The target was a ferritin-like domain-containing protein from Helicobacter.

Target sequence: MNLFEWLETILQTSDIPTRFGLFEQGYQDFKHQPLAHTAQWQITPIQEPIYANICKILHPTKISRDKQLKSDQSMARFLHSIAHIEYSAFDLALDASYRFRHLPRTYYEHWLEVANEEKRHFTLLNQHLEALGYTYGDFPVHTHLFDAMKHTPLFADRMAVVHRGLEAGGLDANPFVCQKVLSSLHPLSPKILETLHIILNDEISHVQKGDIWWKYSNDSRSFVEILRQHHYPPPKILNQEARLRCGFSQEELEALQNFHKESIC

Starting nanobody (VHH), numbered sequentially along the chain rather than by an antibody scheme: QVQLQESGGGLVQPGGSLRLSCAASGSISSLRGVGWYRQPPGKQREWVATILSLGTKIYADSVKGRFAISRDNAKNTVYLQMNDLKPEDTAVYYCNALKDSRSSWGQGTQVTVSS

Computed backbone of the complex, before any changes:
């Protein structure tokens, strides 16, 4: 199988069932075969998010957030925002597999596994949306993850900023997301919490992969230096236990806390 | 908008061979990919093989080493060569074409492997 023709075809296909079908077909073949290389496969620039034809795009500050998740609509809007993150992460994993060349087979195994897990997360969340009478695309979305991808064209920057940094932000947010669902007392909350637990468990391994491949790059900059250079703010709240499991050091956690203190002053 | 017509199905003994054809109404060189699917009696439709526009071929595990997908751009036709056929290969076979982001289905051709 030519890995890069297959990845490019998926990345350029907007219809979600067709995209997921193409992914499933080639992923099974990839698992059982050596990498087949075309001598040169040119990278096609990505100009717009693939979901631009499905969702209304707004600036993050203009996207409504419900204080309580009592109604089906408020729960659906909340779940939609999470489903959008998982769908965006599916694209990021495929793009990482497609854009970065001449890496060990393990690199491609890792990011295709991430893509498969993100597809599952999106599918579970979209099933909950459908149970509420909604579907993906019914609410406006932002392009934060797409923009982060575009602004990190170099391998070390991409692994540090997106796959280690922004993914770890999900670990920080998870307790608050779960508490908001739990406190809603919505009839679907128990099933939604099961999905959020699956997502958390898989997300730890995703951040670990970001950590592994950033360290593989042998970049001399610290993690905080890379965040500063790309103008990413420090996280306000850290899930320290989860980040340590992902390969963050205690010294890095302290550096992130100090970076946060600086940003306030 | 692409019209597809499958042909080449029929009755065959176990261990036999058939060649299915999927003829397209337009140029197959403009398609992103063409896939073969099958629906066994009383079962859901399942994927068999796919060929992408620049020749990448992908197979389901159940048919690897026995089936071969190919295309002839001059004839606007995609083929499925099926060898060493088994009773489990009995199904209606459909082709599916991906143009841009949309897929189109053919009407299907029956393959029966009778022991």
């Amino acid at each position: 199988m030519n890995l890069f023709e297959w990845l490019e075809t998926i990345l350029q296909t907007s219809d979600i069932p067709t995209r997921f079908g193409l992914f499933e077909q080639g992923y099974q073949d990839f698992k059982h075969q050596p990498l087949a290389h075309t001598a040169q496969w040119q990278i096609t620039p990505i100009q717009e998010p693939i979901y631009a034809n499905i969702c209304k795009i707004l600036h993050p500050t203009k996207i409504s957030r419900d204080k309580q998740l009592k109604s089906d609509q408020s729960m659906a809007r909340f779940l939609h925002s999470i489903a959008h993150i998982e769908y965006s992460a599916f694209d990021l994993a495929l793009d990482a597999s497609y854009r970065f060349r001449h890496l060990p087979r393990t690199y491609y195994e890792h990011w295709l596994e991430v893509a498969n897990e993100e597809k599952r997360h999106f599918t579970l969340l979209n099933q909950h949306l459908e149970a509420l009478g909604y579907t993906y695309g019914d609410f406006p979305v932002h392009t934060h993850l797409f923009d982060a991808m575009k602004h990190t064209p170099l391998f070390a920057d991409r692994m540090a900023v997106v796959h280690r940094g922004l993914e770890a932000g999900g670990l920080d947010a998870n307790p608050f997301v779960c508490q908001k669902v739990l406190s809603s007392l919505h009839p679907l909350s128990p099933k939604i919490l099961e999905t959020l637990h699956i997502i958390l468990n898989d997300e730890i391994s995703h951040v670990q992969k970001g950590d592994i491949w950033w360290k593989y790059s042998n970049d001399s900059r610290s993690f905080v230096e890379i965040l500063r250079q790309h103008h990413y703010p420090p996280p306000k709240i850290l899930n320290q236990e989860a980040r340590l499991r992902c390969g963050f050091s205690q010294e890095e956690l302290e550096a992130l806390q100090n970076f946060h203190k600086e940003s306030i002053c | 908008q692409v019209q597809l017509q499958e042909s080449g199905g029929g009755l065959v003994q176990p261990g036999g061979s058939l060649r299915l054809s999927c003829a397209a109404s337009g140029s197959i060189s403009s398609l992103r990919g063409v896939g073969w699917y099958r629906q066994p009696p009383g079962k859901q439709r399942e994927w068999v093989a796919t060929i992408l526009s620049l020749g990448t071929k992908i197979y389901a595990d159940s048919v690897k080493g026995r089936f071969a997908i190919s295309r002839d751009n001059a004839k606007n036709t995609v083929y499925l060569q099926m060898n060493d056929l088994k009773p489990e290969d009995t199904a209606v076979y459909y082709c599916n074409a991906l143009k841009d982001s949309r897929s189109s289905w053919g009407q299907g051709t029956q393959v029966t492997v009778s022991s």

Every structure here was computed, and every verdict on binding was drawn from those models rather than from measurement.

With R32S, L54K, T56H and S101H, predicted binding weakened relative to the starting design. In that design, CDR1 Arg32 had hydrogen-bonded to target Gln12, CDR2 Leu54 and Thr56 had both hydrogen-bonded to target Glu5, and CDR3 Ser101 had only grazed the surface. The variant could not be placed reliably on the target, and no single substitution could be blamed. The starting design remained the current lead.

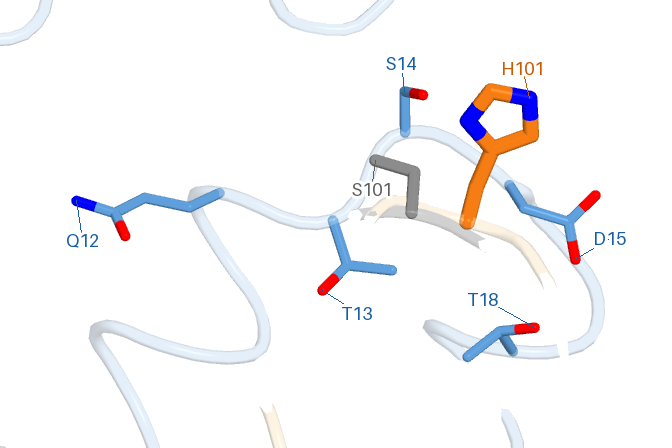
S101H laid onto the earlier pose near target Gln12, Ser14, Asp15 and Thr18, with the old side chain in gray, the new one in orange and target residues in blue. Here and below, any dashes link polar atoms that lie close in one sampled model; a bond that most other predictions lack is treated as absent in the text.

Modelled binding after V34M was weaker. Val34 in CDR1 had made no consistent contact with the target, yet the methionine variant yielded no dependable pose. The contacts did not explain the loss, and the substitution was dropped.

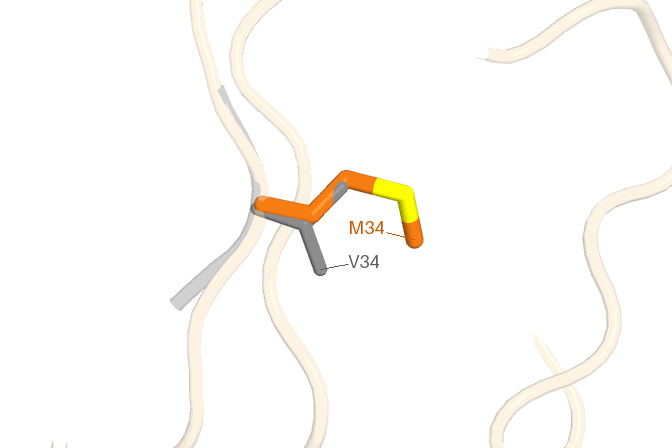
V34M laid onto the earlier pose, with no target residue near enough to draw.

Predicted binding to the target after L52F, L54Y and S103T was reduced. In CDR2, Leu52 had rested against target Glu5, Trp6 and Thr9, and Leu54 against Glu5 and Trp41, while CDR3 Ser103 had no regular partner. The variant's placement was uncertain. Two aromatic rings may have been too bulky for surfaces that leucines fitted, though their effects were not separated. None of the three was kept.

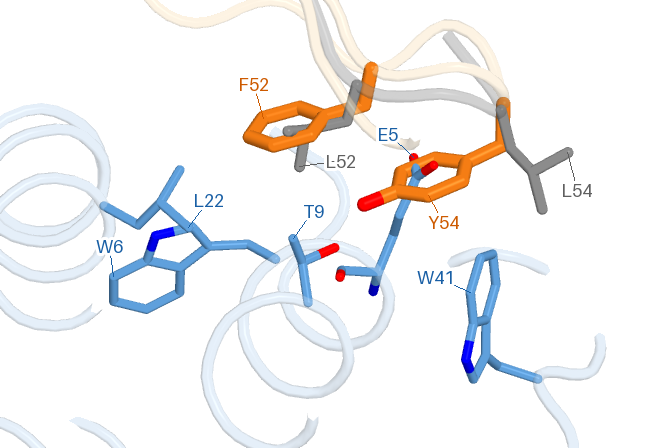
L52F and L54Y laid onto the earlier pose beside target Glu5, Trp6, Thr9, Leu22 and Trp41.

For S53Y, the direction of predicted binding was upward. Ser53 in CDR2 had hydrogen-bonded to target Glu5 through both backbone and side chain, whereas Tyr53 kept only the backbone bond. The serine hydroxyl thus appeared dispensable, although the contacts gave no reason for the gain. This variant became the current lead.

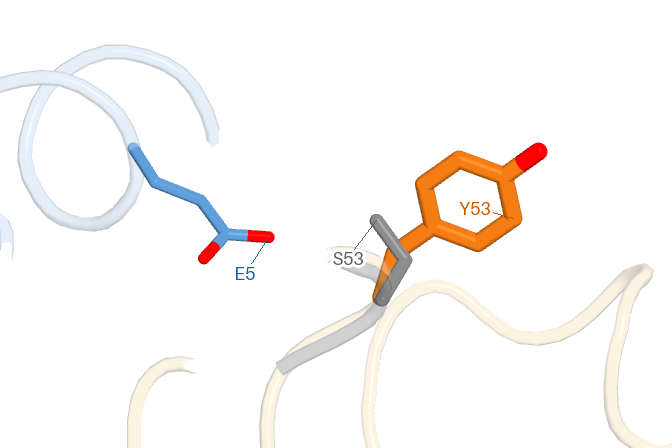
S53Y beside target Glu5.

With Y53F, computed binding weakened sharply, and no credible pose emerged. The substitution removed only the tyrosine hydroxyl, which had shown no bond to the target, so the contacts could not account for so large a drop. Tyr53 stayed.

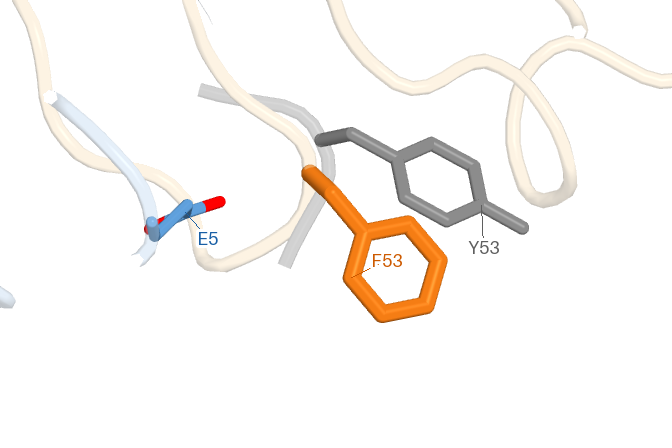
Y53F beside target Glu5.

Predicted binding after G33A, Y53G and I58Y was much stronger, and the pose shifted. CDR2 Ile58 had lain against target Met1, Gly26 and Asp29; Tyr58 instead covered Trp6, Leu22, Gln25 and Gly26. A broad aromatic ring plausibly suited this partly hydrophobic patch spanning two helices. Gly53 preserved the backbone bond to Glu5 without a side chain, and CDR1 Ala33 lightly brushed Thr9, where glycine had made no lasting contact.

In the shifted pose, binder Arg32 gained a salt bridge to Glu5 and packing against Glu5 and Glu8. Binder Tyr37 and Thr50 lost their hydrogen bonds to Gln25, and binder Thr56 left Met1. The gain belonged to the three substitutions jointly, and all were carried into the new lead.

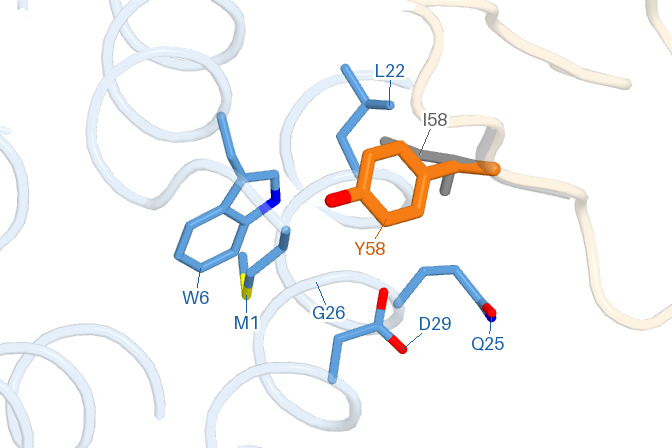
I58Y with the old binder laid onto the new pose, among target Met1, Trp6, Leu22, Gln25, Gly26 and Asp29.

Modelled binding to the target after L31F was essentially unchanged. Neither leucine nor phenylalanine at this CDR1 position held a contact with the target. A backbone hydrogen bond appeared between binder Tyr59 and target Gln25 without evident benefit, and the current lead was retained.

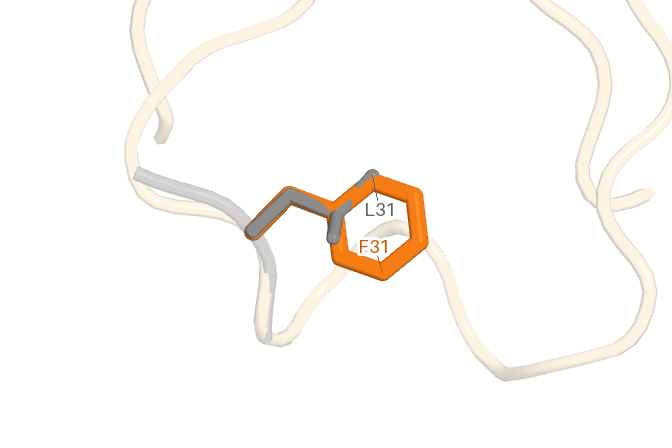
L31F, with no target residue within drawing range.

For R32N, L52I and Y58F together, predicted binding moved steeply downward. Arg32 had formed salt bridges with target Glu5 and Glu8, hydrogen-bonded to Thr9 and reached Trp41; the shorter, neutral Asn32 offered just a hydrogen bond to Gln12. Ile52 still touched Glu5 and Thr9 but lost Trp6, and Phe58 lost Gly26.

Elsewhere, binder Leu54 left target Asn2, and framework Asp61 and Lys64 lost hydrogen bonds to Gln25, while the Tyr59 backbone bond reappeared. Thinner coverage of the target's first helix was a possible cause, but the substitutions were not tested singly. All were discarded.

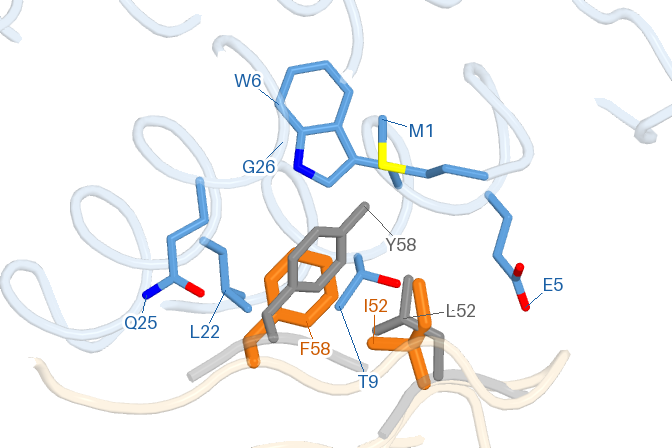
Y58F and L52I near target Glu5, Trp6, Thr9, Leu22, Gln25 and Gly26.

With V34M, now made on the current lead, predicted binding held steady. Neither side chain engaged the target. Binder Tyr59 gained its backbone bond to Gln25 as Asp61 and Lys64 lost their bonds to that residue. The earlier penalty for this substitution apparently depended on the surrounding design. Val34 was kept.

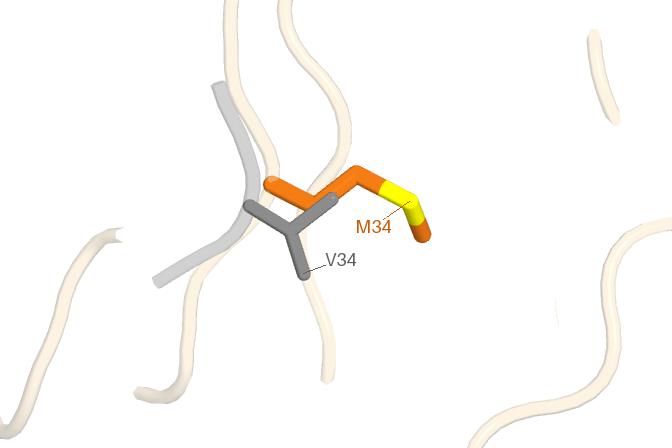
V34M, with no target residue close enough to appear.

Computed binding after L52M was far weaker. Met52 touched the same target residues as Leu52, namely Glu5, Trp6 and Thr9, and the only lost contact was the hydrogen bond from binder Arg32 to Thr9. That seemed little for such a drop. Leucine's compact, branched shape may have fitted this helical surface better than a longer, more flexible chain. The lead kept Leu52.

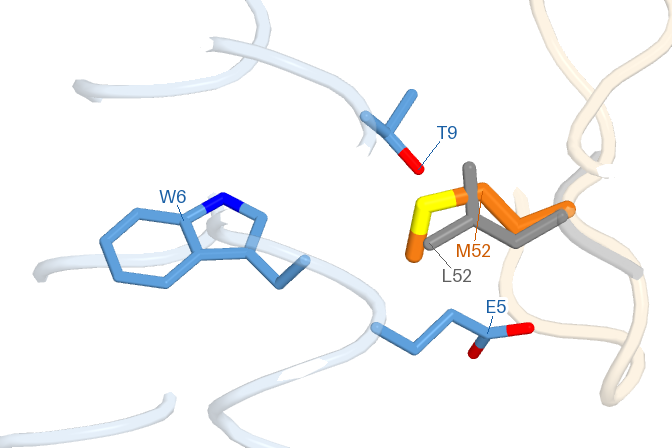
L52M against target Glu5, Trp6 and Thr9.

Predicted binding to the target after R32S, G53S, Y58I and L98V was about the same, but the nanobody adopted a different pose. Ser32 hydrogen-bonded to target Glu194 and Ser53 to His197, Ile58 met Pro175 and Gln179, and CDR3 Val98 met Pro190 and Leu193, where Leu98 had touched Gln12. All four positions had left the N-terminal helices, so the tie did not show that these residues were tolerated at the original site. The variant was set aside.

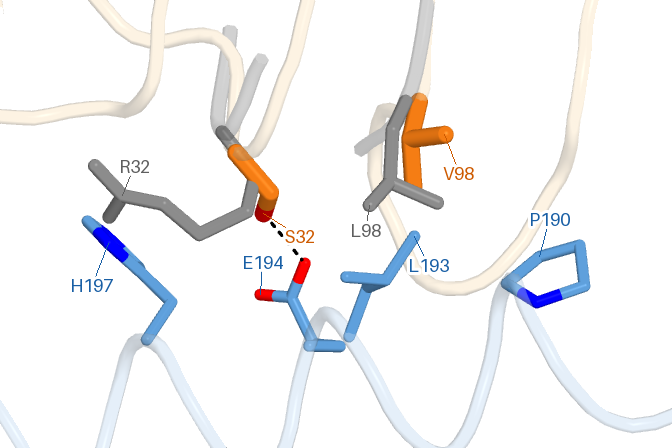
R32S and L98V with the old binder laid onto the new pose, near target Pro190, Leu193, Glu194 and His197.

For A33N, the direction of modelled binding was sharply downward. Asn33 pressed against target Thr9, which alanine had only skimmed. Neighboring Arg32 lost its packing and salt bridge with Glu5 and its hydrogen bond to Thr9, and the recurring Tyr59 bond to Gln25 did not compensate. The larger, polar side chain may have crowded CDR1 against the helix. Ala33 was retained.

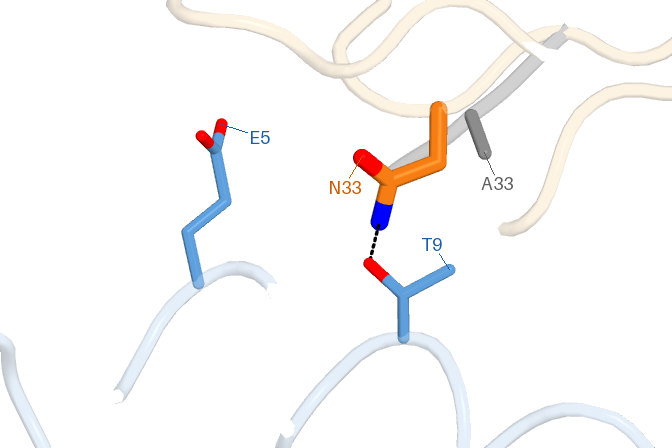
A33N near target Glu5 and Thr9.

With Y58K, predicted binding weakened greatly and the pose moved. Lys58 formed a salt bridge with target Asp29 but gave up the ring's contacts with Trp6, Leu22, Gln25 and Gly26. A charge pair was apparently a poor exchange for that broad packing. This single substitution supported the importance of Tyr58, which stayed in the lead.

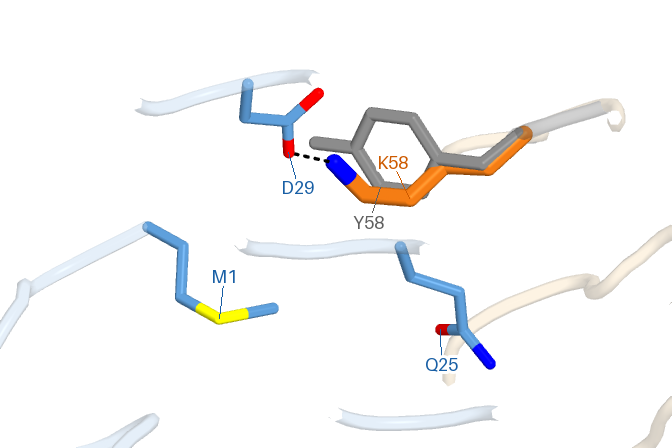
Y58K with the old binder laid onto the new pose, near target Met1, Gln25 and Asp29.

Predicted binding after L54M was much the same. Met54 kept the backbone bond to target Glu5 and the packing against Glu5 and Trp41, losing only Asn2. Position 54 seemed less particular about side-chain shape than position 52, but methionine brought no advantage and was not adopted.

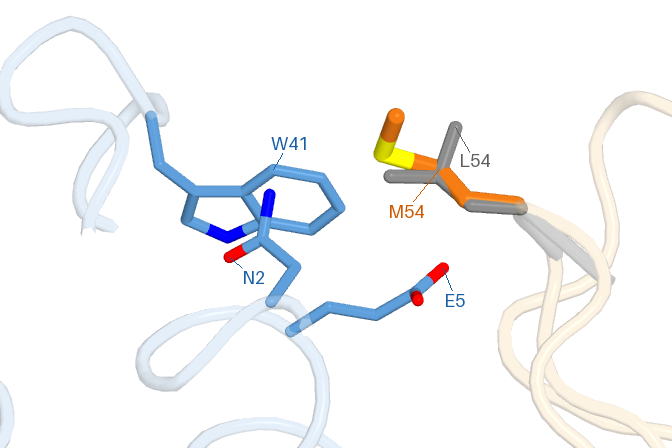
L54M near target Asn2, Glu5 and Trp41.

Computed binding to the target after R32L, K57T, R102K and S103D was improved. Leu32 gave up arginine's salt bridges and lay against target Glu8, Thr9 and Gln12, presumably using the nonpolar portions of those side chains. CDR2 Thr57 and CDR3 Asp103 made faint new contacts with Gln25 and Ser14, respectively, and Lys102, like the arginine before it, had no stable partner.

Binder Tyr59 gained the backbone bond to Gln25, while binder Tyr37, Trp47 and Tyr58 lost packing against Thr18, Leu22 and Gly26, respectively. No one substitution could be credited, but the salt bridges at position 32 were evidently not required in this combination. All four were kept.

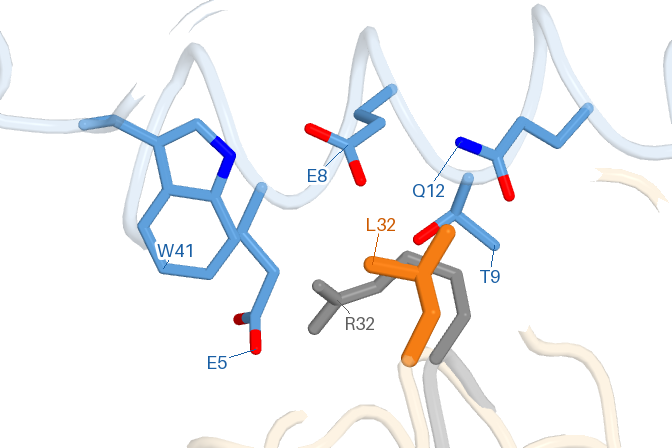
R32L near target Glu5, Glu8, Thr9, Gln12 and Trp41.

This last variant was the best overall, with a confidently modelled interface and predicted binding far stronger than at the start. It carried R32L, G33A, S53G, K57T, I58Y, R102K and S103D.

Final sequence: QVQLQESGGGLVQPGGSLRLSCAASGSISSLLAVGWYRQPPGKQREWVATILGLGTTYYADSVKGRFAISRDNAKNTVYLQMNDLKPEDTAVYYCNALKDSKDSWGQGTQVTVSS

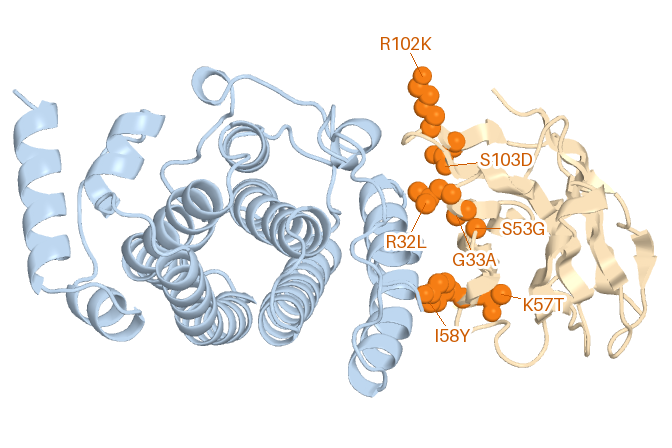
The final complex, with the target in pale blue, the binder in pale orange and side chains that differ from the start as orange spheres.

Overall, the predictions favored a binder lying across the target's two N-terminal helices, with CDR2 at the center. They favored leucine at binder position 52 against target Glu5, Trp6 and Thr9, and tyrosine at 58 over Trp6, Leu22 and Gln25. The backbones of 53 and 54 held Glu5, with glycine sufficient at 53 and leucine or methionine acceptable at 54. Position 33 suited a small residue near Thr9, while 32 accommodated arginine or, in the best design, leucine along the first helix. Framework Tyr37, Trp47 and Thr50 covered target Thr18, Gly21 and Leu22, the Tyr59 backbone bonded to Gln25, and CDR3 Leu98 and Ser101 met Gln12.

The clearest choices to avoid, by these predictions, were methionine at 52, asparagine at 33, lysine at 58 and phenylalanine in place of Tyr53. Larger side chains at the noncontacting positions 31 and 34 offered nothing, and well-fitted packing generally appeared more valuable than salt bridges.